# Designing a nanobody against a YdhG-like protein

The target is a YdhG-like domain-containing protein, possibly a single domain of it: MTVNSIAEYIDQYDGEVQQRLLTVYELIRSAAPHTAVESISWRMPTFKLDTEPLFFFTAAKRHISFYPTAEVIAHFDSDLDGYGTTEHAIQFPHNAPLPIELIRQIIDWRLQQLPSGNS

The starting nanobody, numbered sequentially along its chain: QVQLQESGGGLVQPGGSLRLSCAASGSLSSVLIYGWYRQAPGKQREPVAISYPDGSTYYAEPVKGRFTISRDNAQNKVYLQMNSLKPEDTAVYYCWLLNSYYFRESWGQGTQVTVSS

Computed backbone of the complex, before any changes:
């Protein structure tokens, strides 16, 4: 089955993983401008503004992968002690609470960097 | 700022094989997604093979089972192995990647693949 929306992507999961995906979705949606477009790009839940990707996120077996750009990950380096990170993604383990306020700060920082197409 | 250069295209008979290679010039600190697109005469550019961050791959239906995307981590190169080539595979093939730094795309200049007897 082809997944065509973030809702369909999240619906593929159940239980705690589904709830974690919904939480990440809601955090992005509430912070992003209403003109940010939701889509599936490259098989990943995606938020875009003016055709530029802002965030991707996915569920892996043992964690949520959150993709806010490498620049953002580098900026938050000291705040991410205790989480797995790659050059691309922050990994939030399923067996620990999501760090809501940290995720909110990361999202807000990313959004502030946009050329202001200046909303 | 990253430039991609394809090689390995050319003329091949139906049923033949080609291996396309894609090398980056300049620094690539990270590659989030990579793949190959193609554009046949008179058609729009279309994805052929895409490798996603979770290790899964996409192949366009006409090429499934015949084409294989791969990456050489030591050389930071991307490949497309094309087997059992058909005249319908004739197109310009483009290397493409999305890096994780501002999610910027890079495109190669393209390499011609012609499948003809």
């Amino acid at each position: 089955m082809t997944v065509n929306s973030i809702a369909e992507y999240i619906d593929q999961y159940d239980g705690e993983v589904q709830q974690r995906l919904l939480t990440v979705y809601e955090l992005i949606r509430s912070a992003a401008p209403h003109t940010a477009v939701e889509s599936i790009s490259w098989r990943m839940p995606t938020f875009k503004l003016d055709t530029e990707p802002l965030f991707f996120f996915t569920a892996a077996k043992r964690h949520i992968s959150f993709y806010p750009t490498a620049e953002v990950i580098a900026h938050f380096d000291s705040d991410l002690d205790g989480y797995g990170t790659t050059e691309h993604a922050i990994q939030f383990p399923h067996n620990a609470p999501l760090p809501i306020e940290l995720i909110r700060q990361i999202i807000d920082w990313r959004l502030q960097q946009l050329p202001s197409g200046n909303s | 700022q990253v430039q991609l250069q394809e090689s390995g295209g050319g003329l091949v008979q139906p049923g033949g094989s080609l291996r396309l290679s894609c090398a980056a010039s300049g620094s690539l600190s990270s590659v989030l997604i990579y793949g190959w697109y193609r554009q046949a005469p008179g058609k729009q550019r279309e994805p052929v093979a895409i490798s996603y961050p979770d290790g899964s791959t996409y192949y366009a239906e006409p090429v499934k089972g015949r084409f294989t995307i791969s990456r050489d981590n030591a050389q930071n190169k991307v490949y497309l192995q094309m087997n059992s080539l058909k005249p319908e595979d004739t197109a310009v093939y483009y290397c493409w990647l999305l890096n994780s730094y501002y999610f910027r795309e890079s495109w190669g200049q393209g390499t011609q693949v012609t499948v003809s007897s």

Every structure and binding outcome here is a computed prediction, and none comes from an experiment.

1. True or false: changing the binder's tyrosine 102 to arginine, in CDR3, is predicted to improve on the starting design. Result: False, the two roughly tie. The tyrosine lies against target Glu71 and hydrogen-bonds to it, whereas arginine forms a salt bridge. Neighboring contacts also shift, but trading one polar interaction for another seems to net little. The starting design remains the incumbent, the best so far.

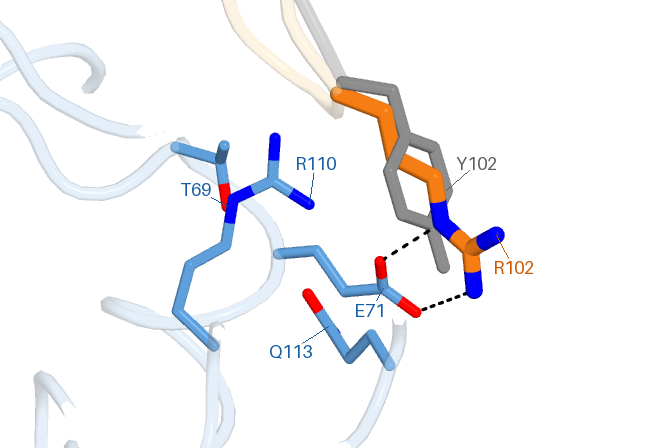
Tyrosine 102 to arginine near target Thr69, Glu71 and Arg110, with the old side chain gray, the new one orange and target residues blue. Dashes in these pictures mark polar contacts in a single prediction; some don't hold up in repeat predictions, and the text doesn't count them.

2. What does phenylalanine 103 to glutamate, in CDR3, do to predicted affinity? Result: It lowers it sharply, and no reliable binding arrangement emerges. The phenylalanine nestles among target Pro53, Leu54, Phe56, Tyr67, Pro68 and Thr69. This largely nonpolar pocket probably offers nothing to repay the cost of burying a charge.

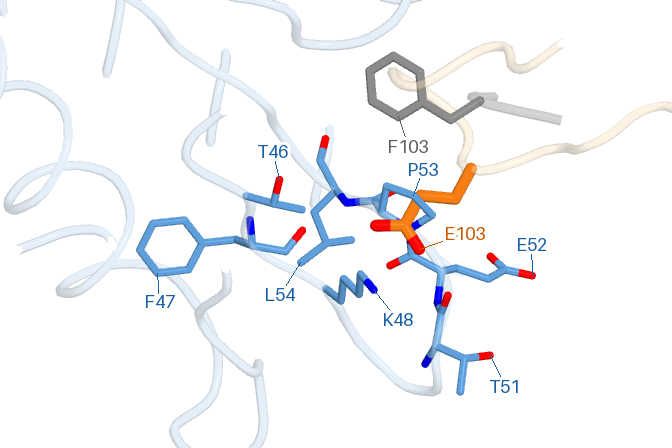
Phenylalanine 103 to glutamate, overlaid on the earlier design's pose, near target Glu52, Pro53 and Leu54.

3. Is a variant combining isoleucine 50 to leucine, tyrosine 102 to histidine and phenylalanine 103 to tryptophan worth synthesizing for tighter binding? Result: No, it is predicted to bind far worse, with an uncertain placement. In the incumbent, CDR2's Ile50 only grazes target Trp42, while Tyr102 meets target Glu71. Tryptophan may overfill the pocket around binder Phe103, but no single substitution can be blamed.

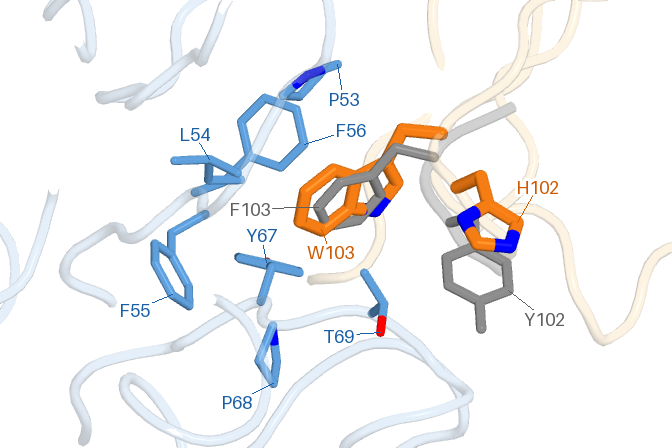
Phenylalanine 103 to tryptophan and tyrosine 102 to histidine, with target Pro53, Phe56, Tyr67 and Thr69.

4. Should serine 100 to isoleucine, in CDR3, be avoided? Result: Yes, predicted binding drops steeply and the model cannot settle on a complex. The serine rests against target His88 and makes a backbone-to-backbone hydrogen bond with target Ala70. A bulkier, branched side chain may prevent so close an approach.

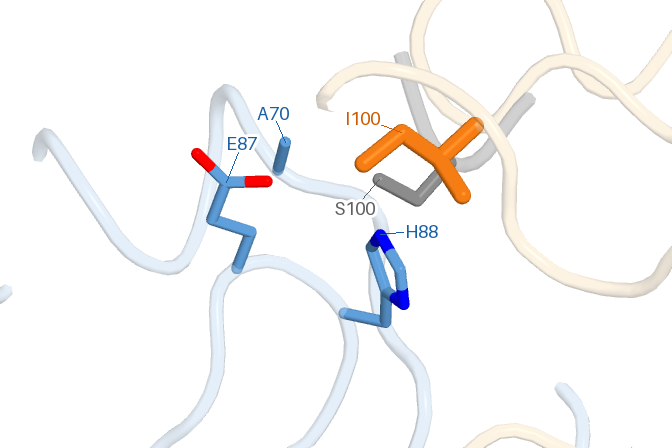
Serine 100 to isoleucine, with target Ala70, Glu87 and His88.

5. True or false: valine 31 to asparagine, proline 53 to alanine and threonine 57 to isoleucine together would outperform the incumbent in predicted binding. Result: False, they fall far short, leaving no dependable pose. Binder Val31 (CDR1) and Thr57 (CDR2) use their backbones to hydrogen-bond to target His88 and Arg43, respectively. Binder Pro53 (CDR2) touches target Met44 and Tyr67. Losing the proline could loosen its loop, though the three effects cannot be separated.

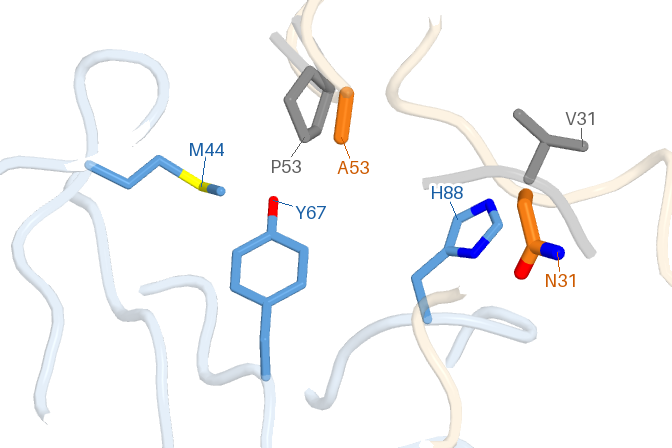
Proline 53 to alanine and valine 31 to asparagine, overlaid on the earlier design's pose, with target Met44, Tyr67 and His88.

6. What does phenylalanine 103 to leucine do to predicted affinity? Result: It lowers it greatly, again without a trustworthy complex. Leucine is nonpolar, but smaller than phenylalanine and not flat. With glutamate also faring badly, the inference is that the pocket beside target Phe56 and Tyr67 needs the ring's shape as well as its hydrophobicity.

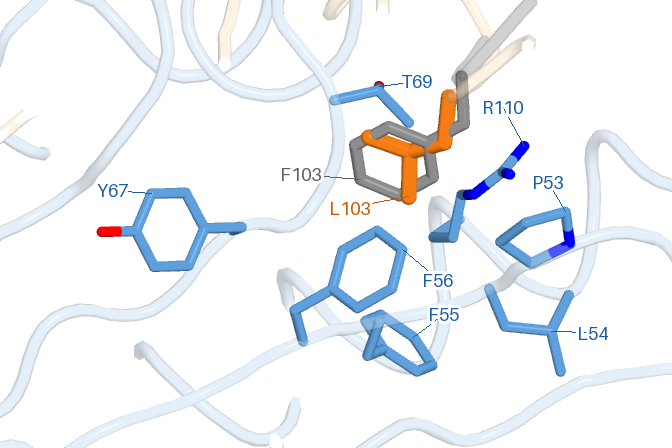
Phenylalanine 103 to leucine, with target Pro53, Leu54, Phe56 and Tyr67.

7. Is a variant with tyrosine 52 to arginine, leucine 98 to methionine and tyrosine 101 to arginine worth making? Result: Yes, it is predicted to bind better, and it becomes the incumbent with all three substitutions. In CDR2, Arg52 keeps the tyrosine's contacts with target Trp42 and Arg43, despite sharing the latter's charge. In CDR3, Met98 retains target Phe56 but lets go of Trp42. Binder Tyr101 leaned on target Ala70 and Glu71, whereas Arg101 lies against Glu71 and hydrogen-bonds through its backbone to Thr69 and Glu71. Those bonds may help, but the credit belongs to the set.

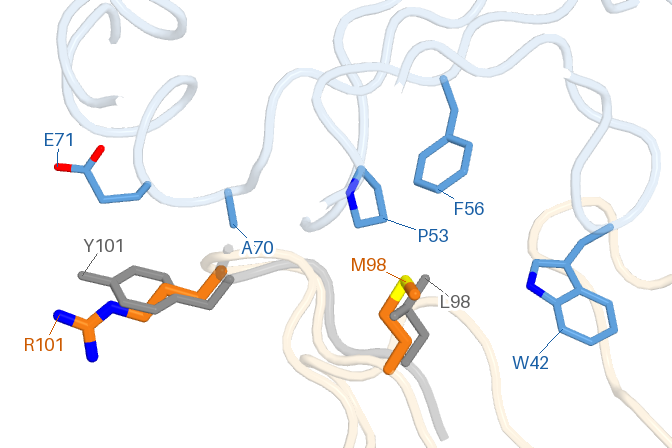
Tyrosine 101 to arginine and leucine 98 to methionine, with target Trp42, Phe56, Ala70 and Glu71.

8. Should serine 30 to aspartate, in CDR1, be avoided? Result: Not necessarily, since it is predicted to be neutral. The serine only brushes target Glu87 and His88, and aspartate makes no lasting contact, suggesting a peripheral position. A salt bridge appears between binder Arg101 and target Glu71 without evident benefit. The incumbent keeps its serine.

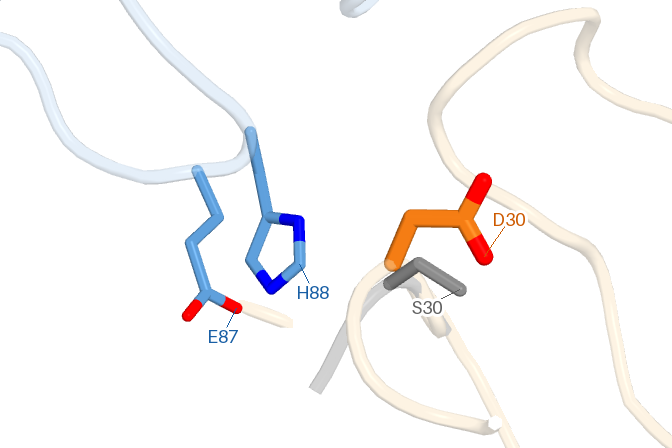
Serine 30 to aspartate, with target Glu87 and His88.

9. True or false: serine 29 to threonine, leucine 32 to arginine and isoleucine 33 to arginine, all in CDR1, would beat the incumbent in modelled binding. Result: False, the variant does far worse and cannot be placed reliably. Binder Ser29 hydrogen-bonds to target Glu87, Leu32 sits among target Phe56, Tyr67 and His88, and Ile33 meets target Trp42. Putting charges into this aromatic patch is a plausible cause, although neither arginine is tested alone.

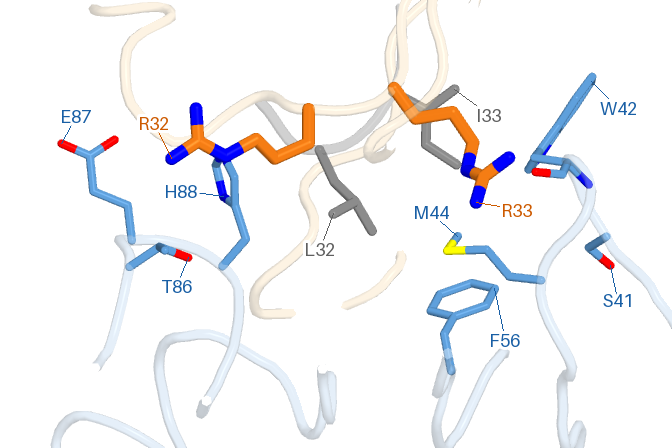
Leucine 32 to arginine and isoleucine 33 to arginine, overlaid on the earlier design's pose, with target Trp42, Met44, Phe56 and His88.

10. What does tryptophan 96 to isoleucine, at the base of CDR3, do to predicted affinity? Result: It cuts it severely, and the binding mode becomes uncertain. The binder's tryptophan presses against target Trp42. Isoleucine probably cannot replace that broad aromatic surface, which may also support the binder's own loop.

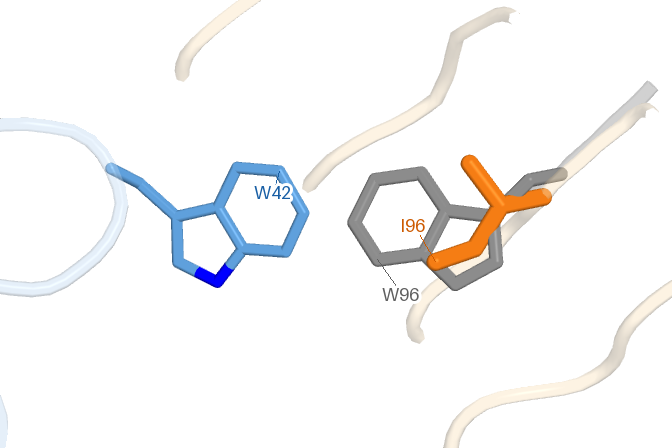
Tryptophan 96 to isoleucine, with target Trp42.

11. Does a variant with proline 53 to alanine, phenylalanine 103 to tryptophan and arginine 104 to lysine merit synthesis? Result: No, it is expected to bind much worse, with no convincing pose. In the incumbent, CDR3's Arg104 forms a salt bridge with target Glu52, which lysine could in principle keep. The other two substitutions each appeared in an earlier poor variant, so they are suspects, though neither is isolated.

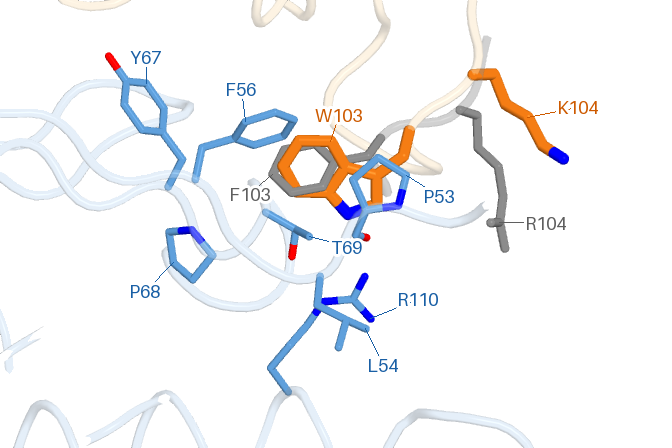
Phenylalanine 103 to tryptophan and arginine 104 to lysine, with target Pro53, Phe56, Tyr67 and Arg110.

12. Should the combination of serine 29 to arginine, valine 31 to leucine and aspartate 54 to glutamate be avoided? Result: Yes, predicted binding drops. Binder Arg29 loses the serine's hydrogen bond to target Glu87 and only skims Glu87 and His88. Binder Leu31 keeps the backbone bond to target His88, and CDR2's Glu54 just reaches target Met44, where aspartate had no stable contact. The lost bond may matter, and a regained contact between binder Met98 and target Trp42 does not rescue the variant.

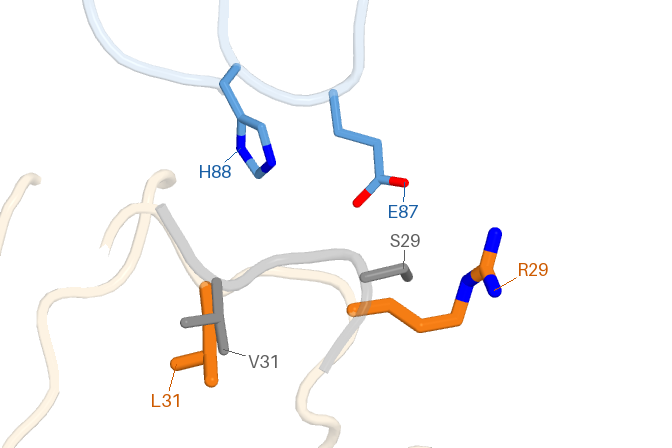
Serine 29 to arginine and valine 31 to leucine, with target Glu87 and His88.

13. True or false: serine 100 to histidine is predicted to outperform the incumbent. Result: False, it underperforms badly, and its position on the target is unresolved. The serine now hydrogen-bonds to target His88 as well as to the backbone of Ala70. Polar histidine and nonpolar isoleucine both fare poorly here, which points to a shortage of room.

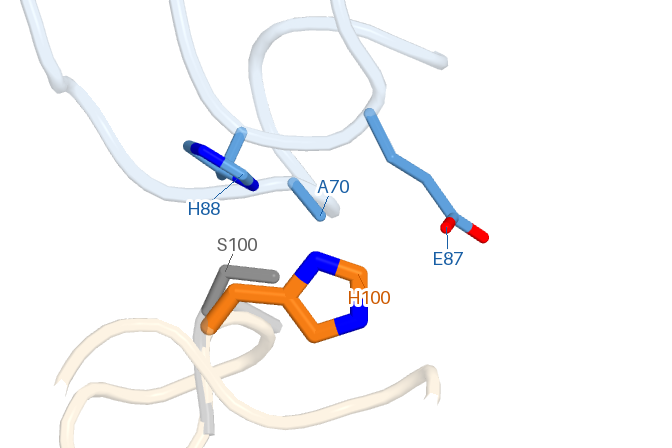
Serine 100 to histidine, with target Ala70, Glu87 and His88.

14. What do leucine 32 to proline, isoleucine 50 to phenylalanine and arginine 101 to glycine together do to predicted affinity? Result: They lower it drastically, and no credible complex forms. Proline could distort CDR1 beside target Phe56, Tyr67 and His88, phenylalanine could crowd target Trp42, and glycine removes the side chain lying against target Glu71. Any of these might be responsible.

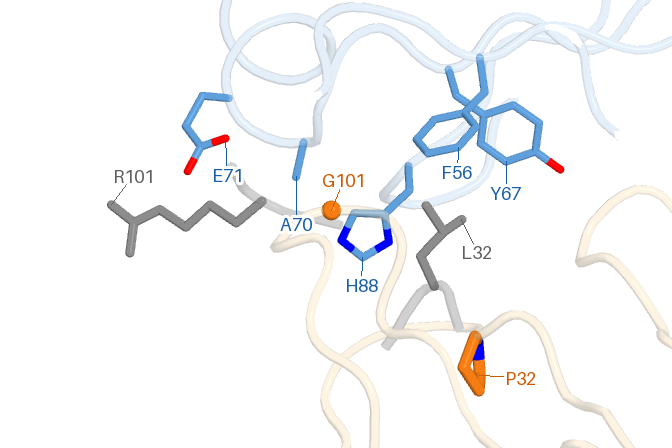
Arginine 101 to glycine and leucine 32 to proline, with target Phe56, Tyr67, Glu71 and His88.

15. Is arginine 101 to asparagine worth synthesizing for tighter binding? Result: No, it is predicted to bind worse. Asparagine makes only glancing contact with target Ala70 and Glu71, and the backbone hydrogen bonds to Thr69 and Glu71 disappear. Binder Arg52 also loses touch with target Trp42. A long, positive side chain seems to hold this loop near the acidic target residue better than a short, neutral one.

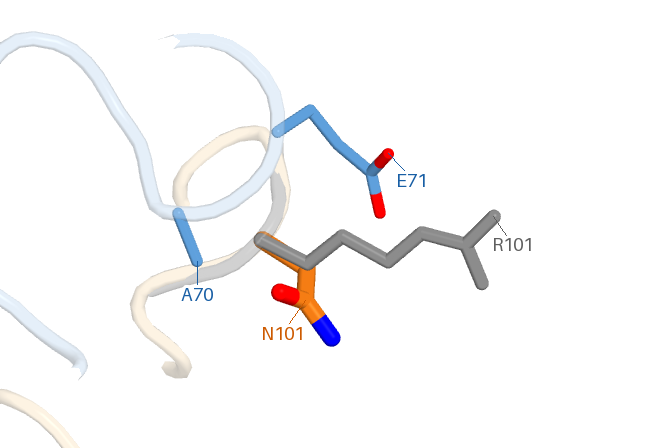
Arginine 101 to asparagine, with target Ala70 and Glu71.

16. Should tyrosine 102 to arginine be avoided in the present incumbent? Result: No, it boosts predicted binding and is carried forward. Here the tyrosine merely rests against target Glu71. Arginine adds a salt bridge, and binder Arg101 gains one to the same glutamate, apparently outweighing the nearby positive charge of target Arg110. The same substitution may have tied earlier because the tyrosine then had a hydrogen bond to give up.

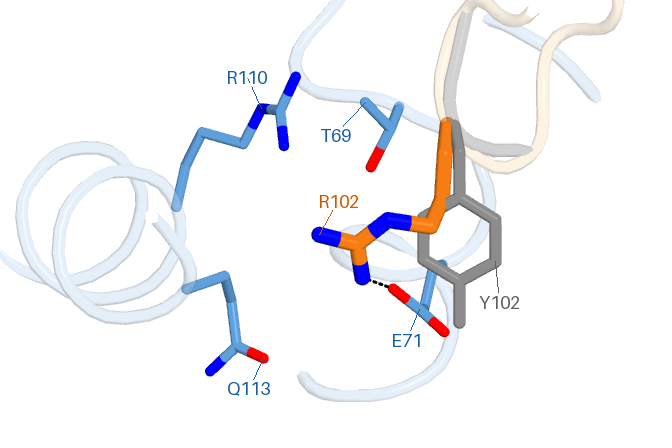
Tyrosine 102 to arginine, with target Thr69, Glu71 and Arg110.

17. True or false: isoleucine 33 to phenylalanine would outperform the incumbent in predicted binding. Result: True, by a wide margin, and it becomes the incumbent. Isoleucine reaches only target Trp42, while the ring spans Trp42, Met44 and Phe56, probably filling a nonpolar hollow. Binder Tyr37 gains a hydrogen bond to target Trp42, and binder Tyr58 settles against it. Binder Arg52 shifts from target Trp42 toward Met44 and away from Arg43's like charge, while binder Leu32 gives up target Phe56.

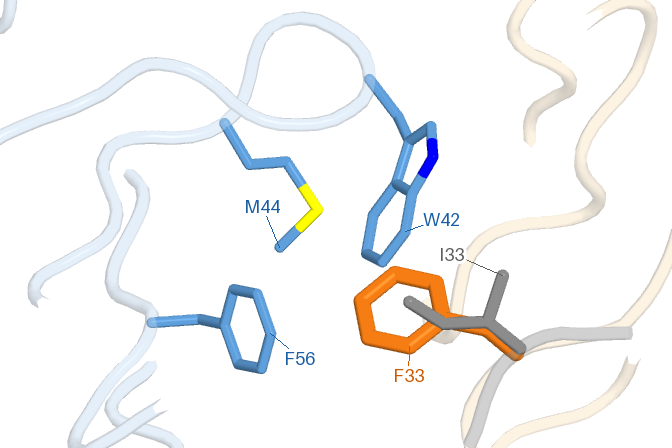
Isoleucine 33 to phenylalanine, with target Trp42, Met44 and Phe56.

18. What does leucine 32 to isoleucine do to predicted affinity? Result: Nothing meaningful, so leucine stays. Both side chains lie against target Tyr67 and His88, suggesting that either medium-sized nonpolar shape will serve. The hydrogen bond from binder Ser100 to target His88 is lost at no apparent cost.

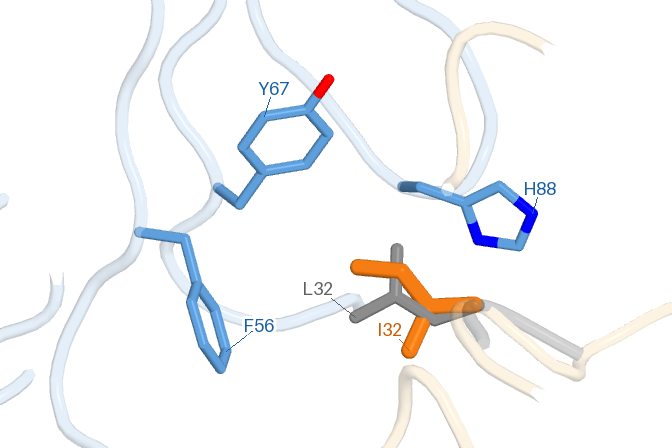
Leucine 32 to isoleucine, with target Phe56, Tyr67 and His88.

19. Is arginine 102 to lysine worth making for tighter binding? Result: Probably not, as predicted binding looks unchanged, and arginine stays. In this incumbent the arginine hydrogen-bonds to target Glu71 through its backbone, and lysine does likewise while keeping the positive charge. Binder Tyr59 loses a backbone bond to target Arg43 with little evident effect.

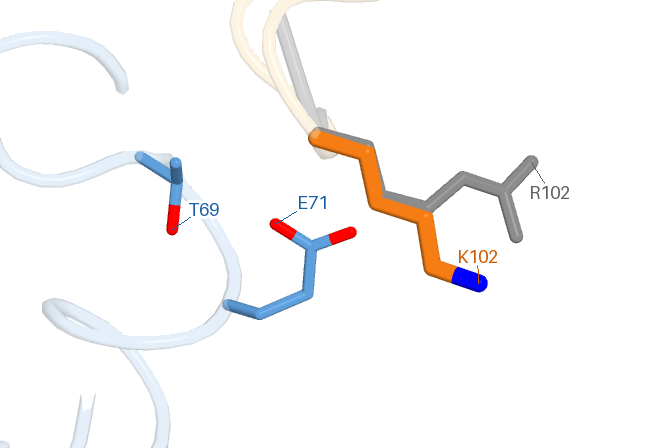
Arginine 102 to lysine, with target Thr69 and Glu71.

The best design overall is variant 17. It carries isoleucine 33 to phenylalanine, tyrosine 52 to arginine, leucine 98 to methionine, and tyrosines 101 and 102 to arginine. It is predicted to bind far better than the starting design, and its interface is modelled with confidence.

Its sequence is: QVQLQESGGGLVQPGGSLRLSCAASGSLSSVLFYGWYRQAPGKQREPVAISRPDGSTYYAEPVKGRFTISRDNAQNKVYLQMNSLKPEDTAVYYCWLMNSRRFRESWGQGTQVTVSS

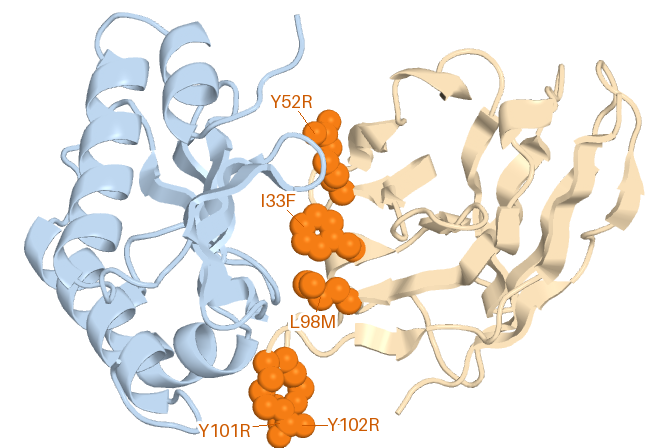
The final complex, with the target pale blue, the binder pale orange and the side chains that differ from the start as orange spheres.

What does this target want from a binder? Above all, the predictions favor well-fitted aromatic rings. Binder Phe103 fills the pocket formed by target Pro53, Leu54, Phe56, Pro68 and Thr69, binder Phe33 spans target Trp42, Met44 and Phe56, and binder Trp96 lies against target Trp42. Around this core, binder Met98 and Pro53 touch target Phe56 and Tyr67, respectively, and either leucine or isoleucine suits binder position 32. The framework contributes too, with binder Tyr37 hydrogen-bonding to target Trp42 and binder Glu61 pairing with target Arg43.

At the polar edge, the predictions favor a small serine at binder position 100, beside target Ala70 and His88. Next come long, positive side chains near target Glu71: arginine at 101 and, in this setting, arginine or lysine at 102. They disfavor a charge or a smaller aliphatic side chain at 103, loss of the ring at 96, bulk at 100 and a short, neutral side chain at 101. Tryptophan at 103, alanine at 53 and arginines at 32 and 33 also deserve caution, though the evidence against them comes only from combined substitutions.